Designing an antibody against a YruB-family glutaredoxin-like protein

The target, a YruB-family glutaredoxin-like protein from Bacillota: MENITVYTSTSCHYCHLLKDYLKEKNVAFDERNIDTDSDARAFLIKNRIMGVPAMYVGEQQIVGFDKEKIDEVLGL

The starting antibody Fv, numbered sequentially along each chain (H: marks heavy-chain residues, L: light-chain residues, and unprefixed residues are the target's): VH: EVQLQQSGAELVKPGASVKISCKASGYTSKITSINWVKQSRGKSLEWIGYISDYDGYTNYNQRFKGKATLTVDKSSSTAYIQLNSLTSEDSAVYYCARDYGSSSTSLAYWGQGTSVTVSS VL: DIVMTQTTSSLSASLGDRVTISCRASQDILFSLNWYQQKPDGTVKLLLYYAKISLSGVPSRFSGSGSGTDYSLTISNLEPEDIATYYCQQSYGDPITFGGGTKLEIK

Predicted structure:
Amino acid sequence: MENITVYTSTSCHYCHLLKDYLKEKNVAFDERNIDTDSDARAFLIKNRIMGVPAMYVGEQQIVGFDKEKIDEVLGL
Amino acid sequence: EVQLQQSGAELVKPGASVKISCKASGYTSKITSINWVKQSRGKSLEWIGYISDYDGYTNYNQRFKGKATLTVDKSSSTAYIQLNSLTSEDSAVYYCARDYGSSSTSLAYWGQGTSVTVSS
Amino acid sequence: DIVMTQTTSSLSASLGDRVTISCRASQDILFSLNWYQQKPDGTVKLLLYYAKISLSGVPSRFSGSGSGTDYSLTISNLEPEDIATYYCQQSYGDPITFGGGTKLEIK
Repeated sequence: MENITVYTSTSCHYCHLLKDYLKEKNVAFDERNIDTDSDARAFLIKNRIMGVPAMYVGEQQIVGFDKEKIDEVLGL
Repeated sequence: EVQLQQSGAELVKPGASVKISCKASGYTSKITSINWVKQSRGKSLEWIGYISDYDGYTNYNQRFKGKATLTVDKSSSTAYIQLNSLTSEDSAVYYCARDYGSSSTSLAYWGQGTSVTVSS
Repeated sequence: DIVMTQTTSSLSASLGDRVTISCRASQDILFSLNWYQQKPDGTVKLLLYYAKISLSGVPSRFSGSGSGTDYSLTISNLEPEDIATYYCQQSYGDPITFGGGTKLEIK
């Protein structure tokens, strides 16, 4: 299974929605909070990502809670 | 391309209420929020709050609790702000703005603004 | 609330100039800073996010810099359409807050 990483911030409503959705679907993921993890913040800036949540499934990138794309990438 | 169209200017009396609409057009599969921003004459922008068009979740600037009520009609893709108990301090241009489908950190799409004038 | 300060409220410059607009936060905002352009007709556009990343379609003459509490917007090779008021805005804290704006005029 591809590694799944979710970049979040502490008070991000859509990050909470995304995490809840993945848990509901029994999808395991690693969380990186850009408020407490400076390397994670630097990664988003380097990759010109507009904000959180940002989800990576292997090399595939999904920015925002884009439910249609998440379902497609995860086969849900 | 997301576009936001706001309702027209309002001239109202003190104590009245006003409701401003913000209609979104253009498709996105991302879940986003409509933010509201106040700009008084000669002053900076003040964030009022946002409402999610997915689940109706709201986050208000504490300074506007009780003054502003945010609602959304998903069937018409229209967000609303209602301003209550109007005073001259409420005279301003009110903007709606949609974030880019992530945390409400960057207001990428703006409506044209709606002028509210509270006479007297 | 995090207070955003733009100490220069008005700035005059000539066509072709390079101008720098400053923005200071009352605490470290960890690059969570946006720049907006408000044209005289009231139209508002997001120019830069995360202090220095340009949106698609923003001219390359607009650039951002800074870290911690001190941030800047630089406009190179000033053009007539750059007549506007420029606002910084932090998105680190709740509520989000804006600077007082810097009105740019072409003399």

All structures and binding effects here are computational predictions rather than laboratory measurements.

1. What does H:D55N + H:S102T + L:Y49R + L:Y50L do to the starting design? The result is predicted to bind more weakly. Originally, H:Asp55 hydrogen-bonds to His13, H:Ser102 lies against Gly51 and Val52, L:Tyr49 engages Arg48 and Met50, and L:Tyr50 meets Ile45. The new complex cannot be placed reliably, so the cause stays open.

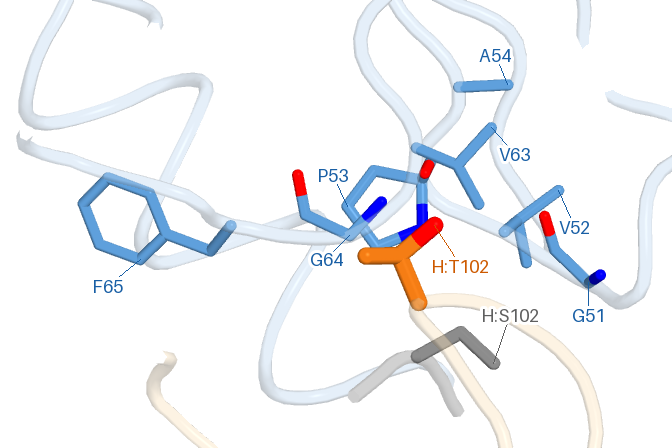
H:S102T, overlaid on the earlier pose near Gly51, Val52 and Gly64, with the old side chain gray, the new one orange and target residues blue. The close-ups each come from a single predicted structure, whose polar contacts are dashed; the text goes by what most predictions agree on, which may be fewer bonds.

2. How does H:S33P + H:S104D + H:S106A fare? It is computed to be unfavorable, with no dependable binding arrangement. H:Ser33 had hydrogen-bonded to Tyr14, while the other serines contributed little contact. Proline lacks both a hydroxyl and a backbone NH, which may explain the loss.

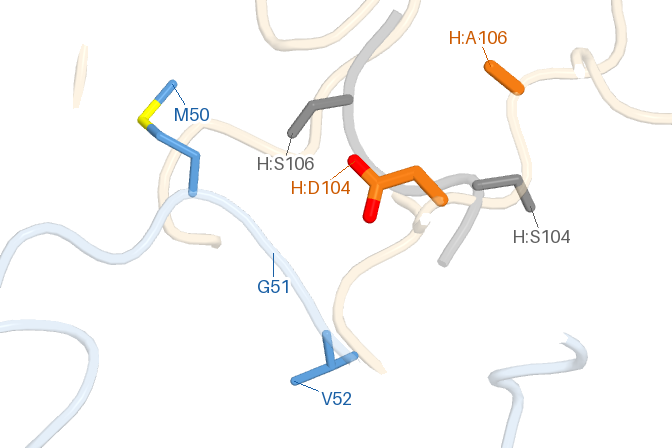
H:S104D + H:S106A beside Met50, Gly51 and Val52.

3. What about H:T32S + H:G101I? This design is predicted to bind more tightly and becomes the best so far. H:Ser32 makes a backbone hydrogen bond to Tyr14, which threonine only grazed. H:Ile101 rests on Gly64, whose lack of a side chain plausibly leaves room for a bulky partner. H:Lys30 gains a salt bridge to Asp66, although H:Tyr27 and H:Ser29 lose hydrogen bonds.

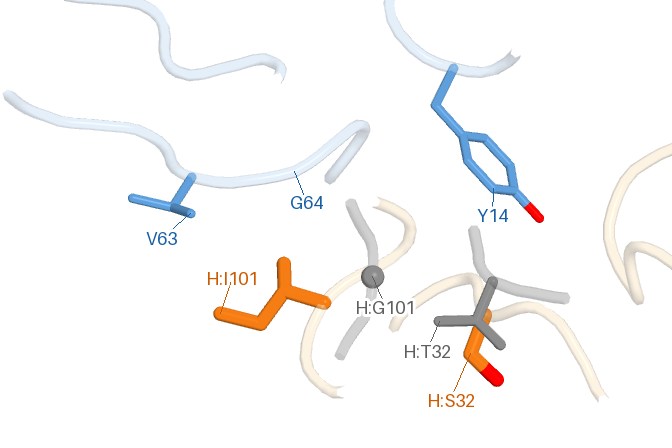
H:G101I + H:T32S with Tyr14, Val63 and Gly64.

4. Is H:S104H + L:Y92I a useful addition? The pair is computed to be unfavorable. H:His104 loses serine's faint contact with Val52, and L:Ile92 skims Asp35 as tyrosine did. H:Ile101 even gains packing on Met50 and Gly51, so the contacts do not explain the decline.

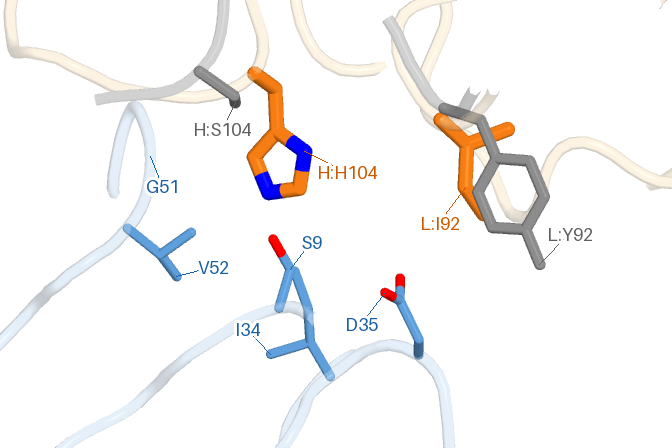
H:S104H + L:Y92I with Ser9, Asp35 and Val52.

5. What follows from H:S103T + H:S104G + L:Y49K + L:L55K? The design is predicted to bind more weakly. The antibody shifts, H:Thr103 keeps Val52 but loses Gly51, and H:Gly104 makes no lasting contact. Neither lysine preserves its predecessor's packing on Met50, and the hydrogen bond from L:Tyr49 to the Arg48 backbone disappears. Charged side chains probably suit this methionine poorly.

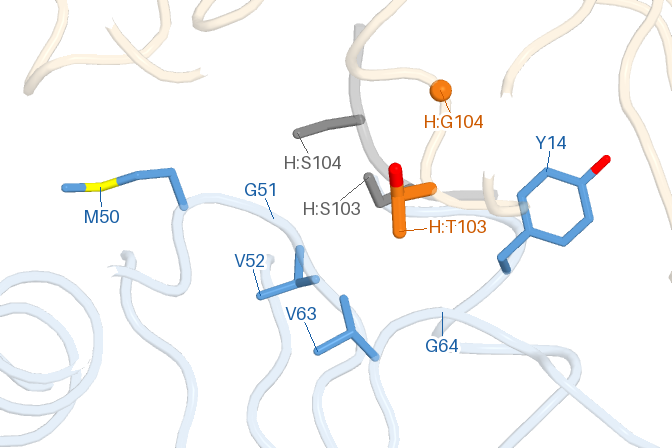
H:S103T + H:S104G near Met50, Gly51 and Val52.

6. How does the antibody respond to H:S33M + H:D55Q + H:I101T + H:S103I? The combination is computed to be unfavorable. In a shifted pose, H:Met33 packs against Tyr14 and Leu17, and H:Ile103 spreads over Met50, Val52, Val63 and Gly64. However, H:Thr101 only brushes Gly64, and hydrogen bonds to His13 and Tyr14 vanish. The added packing apparently cannot replace them.

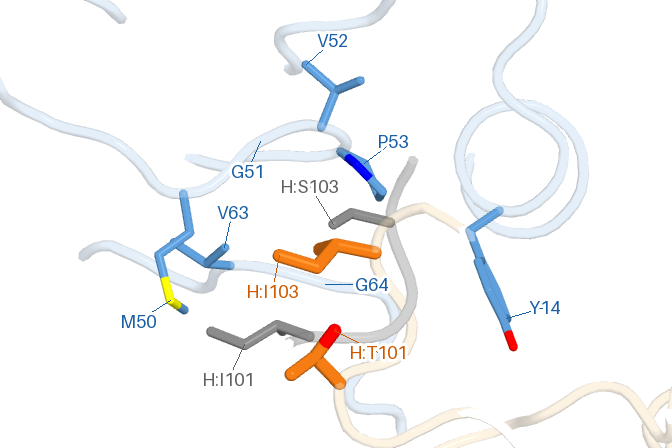
H:S103I + H:I101T among Met50, Val52, Val63 and Gly64.

7. What happens with H:S32W + H:S102W + H:S104Y + L:Y50I? This design is predicted to bind more weakly. H:Trp102 and H:Tyr104 both reach Met50, but the hydrogen bonds from H:Ser32 to Tyr14 and from H:Ser102 to the Phe65 backbone are gone. L:Ile50 keeps Ile45 and releases Ile34. Again, bulk seems a poor trade for polar contacts.

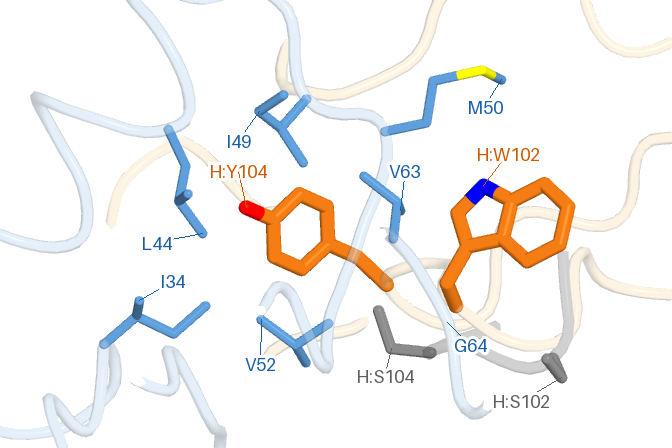
H:S102W + H:S104Y near Met50, Val63 and Gly64, with the old binder overlaid on the new pose.

8. Where does H:S29H + H:K30A + H:S102W + L:Y92R lead? It is computed to be unfavorable. L:Arg92 gains a salt bridge to Asp35, but the CDR-H1 edits remove a hydrogen bond to Glu68 and the salt bridge to Asp66. H:Trp102 again forfeits the bond to Phe65. These losses may outweigh the new charge pair.

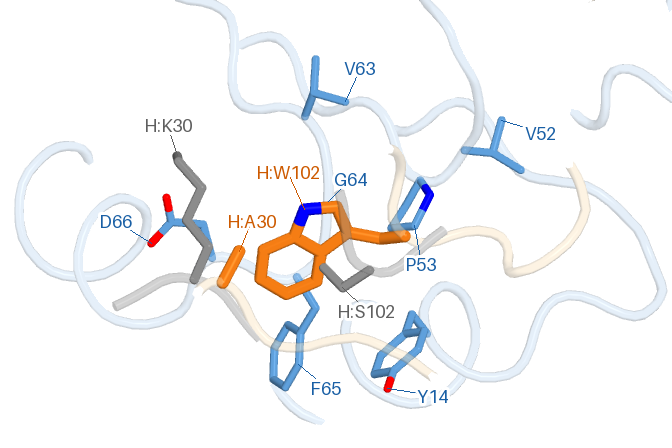
H:S102W + H:K30A with Tyr14, Phe65 and Asp66.

9. Does H:S104D + L:F31L + L:K52I make a difference? Predicted binding is about unchanged, so the edits are not kept. H:Asp104 stays at the fringe of Val52, and L:Leu31 covers Ile45 as phenylalanine did. L:Ile52 moves into closer contact with Ile45, without evident net benefit.

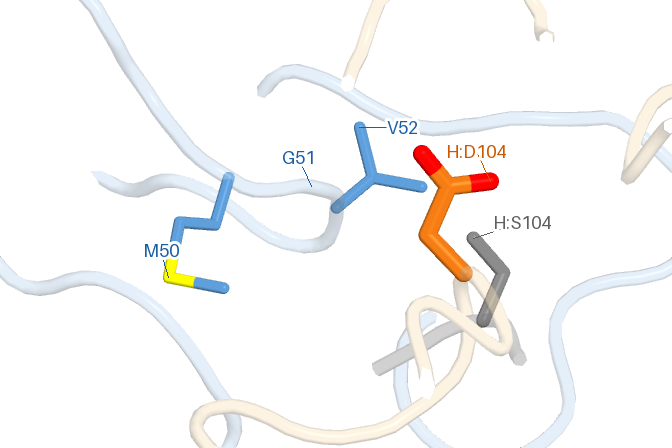
H:S104D beside Met50, Gly51 and Val52.

10. What comes of H:Y57R + H:S103E + L:Y49F? The design is predicted to bind much more weakly, and its placement is uncertain. H:Tyr57 had rested on His13, and H:Ser103 on Gly51 and Val52, a nonpolar spot where glutamate may be costly. Phenylalanine also lacks the hydroxyl that L:Tyr49 can offer the Arg48 backbone.

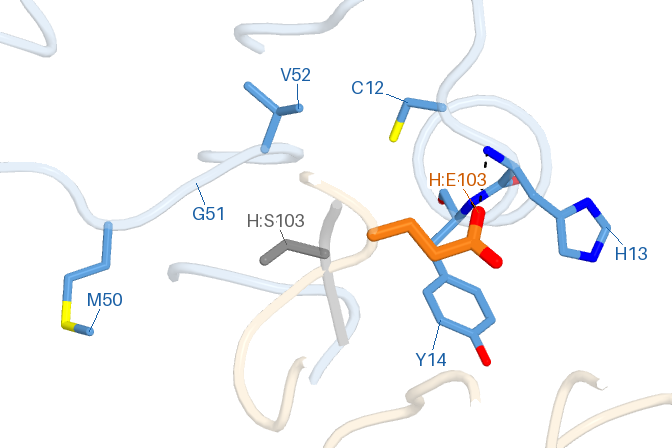
H:S103E near Cys12, Gly51 and Val52.

11. And H:S104D + L:S32R + L:Y92L? This set is computed to be favorable and is carried forward. L:Arg32 forms a salt bridge to Asp35, where serine had no lasting contact. H:Asp104 settles against Val52, L:Leu92 still skims Asp35, and H:Lys30 pairs with Glu68. Since H:S104D also appears in designs that do not improve, the arginine is a plausible contributor, though it is never tested alone.

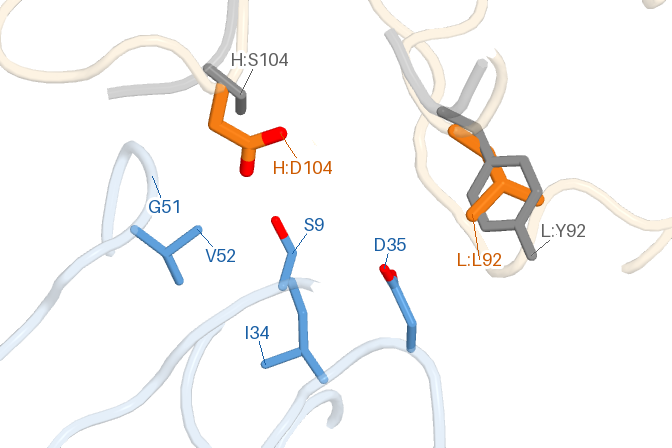
H:S104D + L:Y92L with Ser9, Asp35 and Val52.

12. What is the effect of H:Y50N + H:I101T + L:Y50E + L:L92V? It is computed to be strongly unfavorable, and no trustworthy complex emerges. H:Tyr50 and L:Leu92 were peripheral, but H:Ile101 lay against Val63, and L:Tyr50 against Ile34 and Gly51. Making these two packing residues more polar may be what hurts.

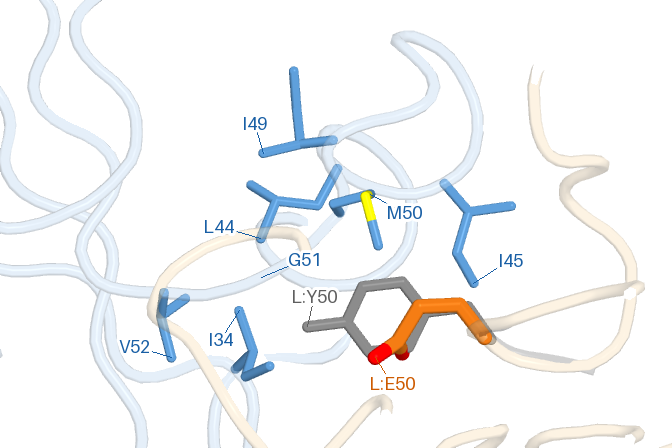
L:Y50E, overlaid on the earlier pose near Ile34, Ile45 and Gly51.

13. How does H:T105E + L:I53V compare with the best design so far? It is predicted to bind about as tightly and is set aside. H:Glu105, like threonine, has no persistent partner, and L:Val53 retains isoleucine's contacts with Ile45 and Arg48. The smaller hydrophobic side chain seems sufficient.

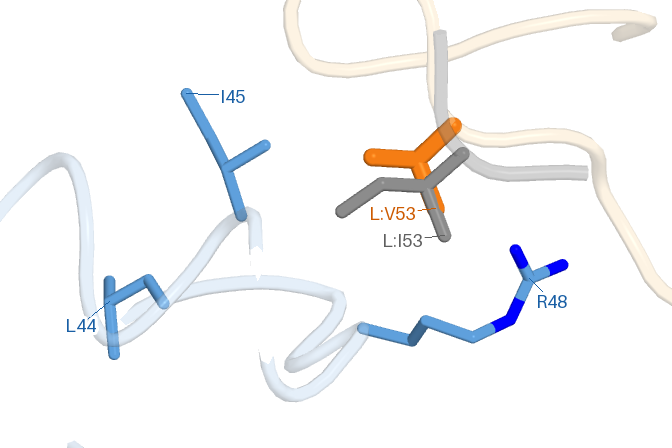
L:I53V with Leu44, Ile45 and Arg48.

14. What does H:S33D + H:I101G + H:A108V + L:F31L bring? The design is predicted to bind more weakly. H:Asp33 gains a hydrogen bond to Tyr14, while H:Val108 and L:Leu31 keep their predecessors' contacts. H:Gly101 gives up the packing on Val63, and H:Lys30 loses its salt bridge to Glu68. This fits a useful role for H:Ile101 without proving one.

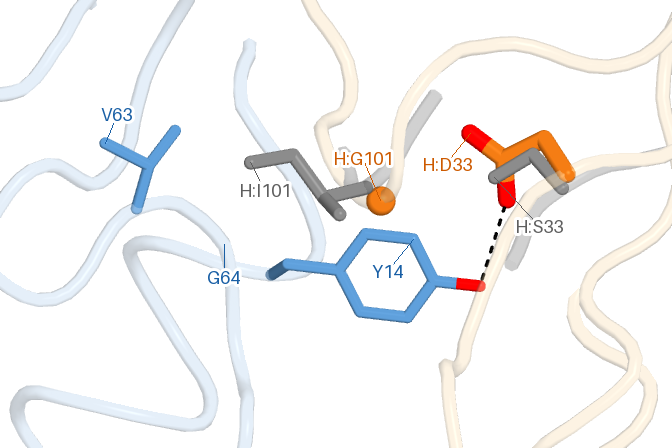
H:I101G + H:S33D with Tyr14, Val63 and Gly64.

15. What about H:I31Y + H:I34V + H:S106I + L:I53V? This design is predicted to bind more tightly and becomes the best so far. H:Tyr31 keeps Tyr14 and Phe65, extends along Asp66, Lys67 and Glu68, and hydrogen-bonds to Glu68. H:Ile106 adds packing on Met50. H:Val34 stays clear of the target and L:Val53 changes no contacts, so the gain probably comes from H:Tyr31, H:Ile106 or both.

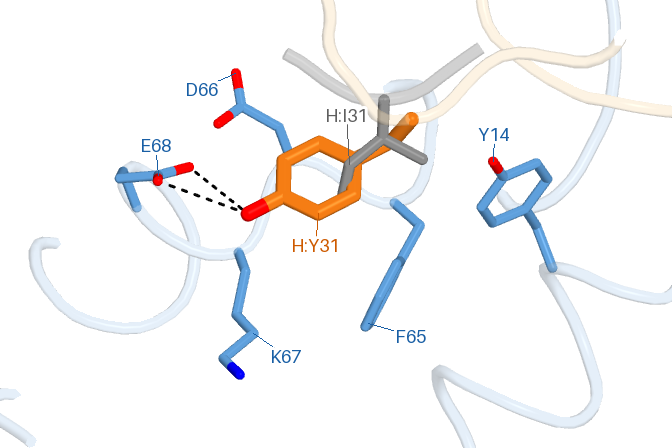
H:I31Y along Tyr14, Phe65, Asp66, Lys67 and Glu68.

16. How does H:Y31R + H:S102D + H:D104Y + L:F31Y turn out? It is computed to be strongly unfavorable. H:Arg31 retains only Tyr14 and Phe65, and H:Lys30 also loses Glu68. H:Asp102 leaves Tyr14 for Gly51 and Val52, H:Tyr104 drops aspartate's hydrogen bond to Ser9, and L:Tyr31 stays on Ile45. Losing the hold on Glu68 may be part of the cost.

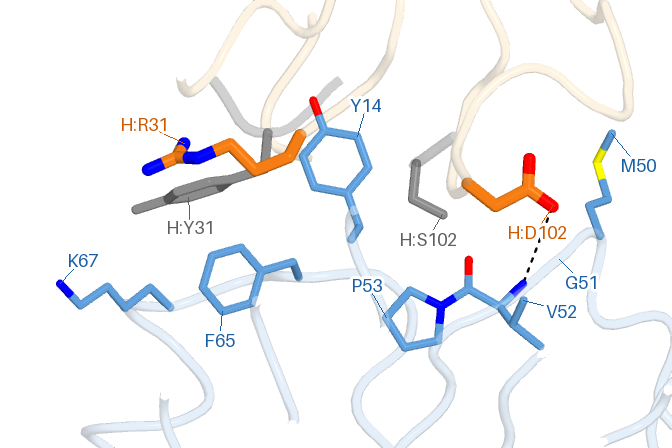
H:Y31R + H:S102D with Tyr14, Val52, Phe65 and Lys67.

The best design overall is design 15, which also carries the edits from designs 3 and 11. It is predicted to bind much more tightly than the start, with a confidently modelled interface.

Its sequence is: VH: EVQLQQSGAELVKPGASVKISCKASGYTSKYSSVNWVKQSRGKSLEWIGYISDYDGYTNYNQRFKGKATLTVDKSSSTAYIQLNSLTSEDSAVYYCARDYISSDTILAYWGQGTSVTVSS VL: DIVMTQTTSSLSASLGDRVTISCRASQDILFRLNWYQQKPDGTVKLLLYYAKVSLSGVPSRFSGSGSGTDYSLTISNLEPEDIATYYCQQSLGDPITFGGGTKLEIK

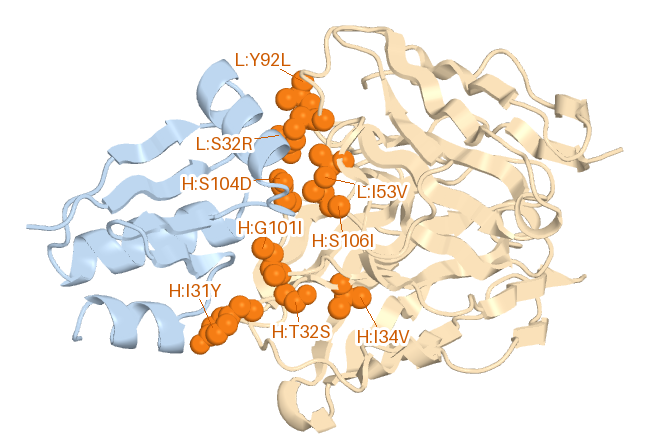
The final complex, with the target pale blue, the binder pale orange and side chains that differ from the start as orange spheres.

What does this target want from a binder? Because the edits come in groups, each preference is an inference. Around His13 and Tyr14, the predictions favor small hydrogen-bonding residues (H:Ser32, H:Ser52, H:Asp55) flanked by aromatic rings (H:Tyr54, H:Tyr57). H:Tyr31 spans Phe65 to Glu68, offering both a ring and a hydroxyl. Positive side chains suit the acidic spots, with H:Lys30 at Glu68 and L:Arg32 at Asp35, while H:Asp104 supplies a polar partner for Ser9.

Elsewhere they favor hydrophobic cover: H:Ile101 on Val63 and Gly64, H:Tyr100, H:Ile106, L:Tyr49 and L:Leu55 around Met50, and L:Phe31, L:Tyr50 and L:Val53 around Ile45. They argue against enlarging H:Ser102 or H:Ser103, shrinking H:Ile101, replacing L:Tyr49 or L:Tyr50 with charged residues, and giving up hydrogen bonds at His13 and Tyr14 for extra bulk.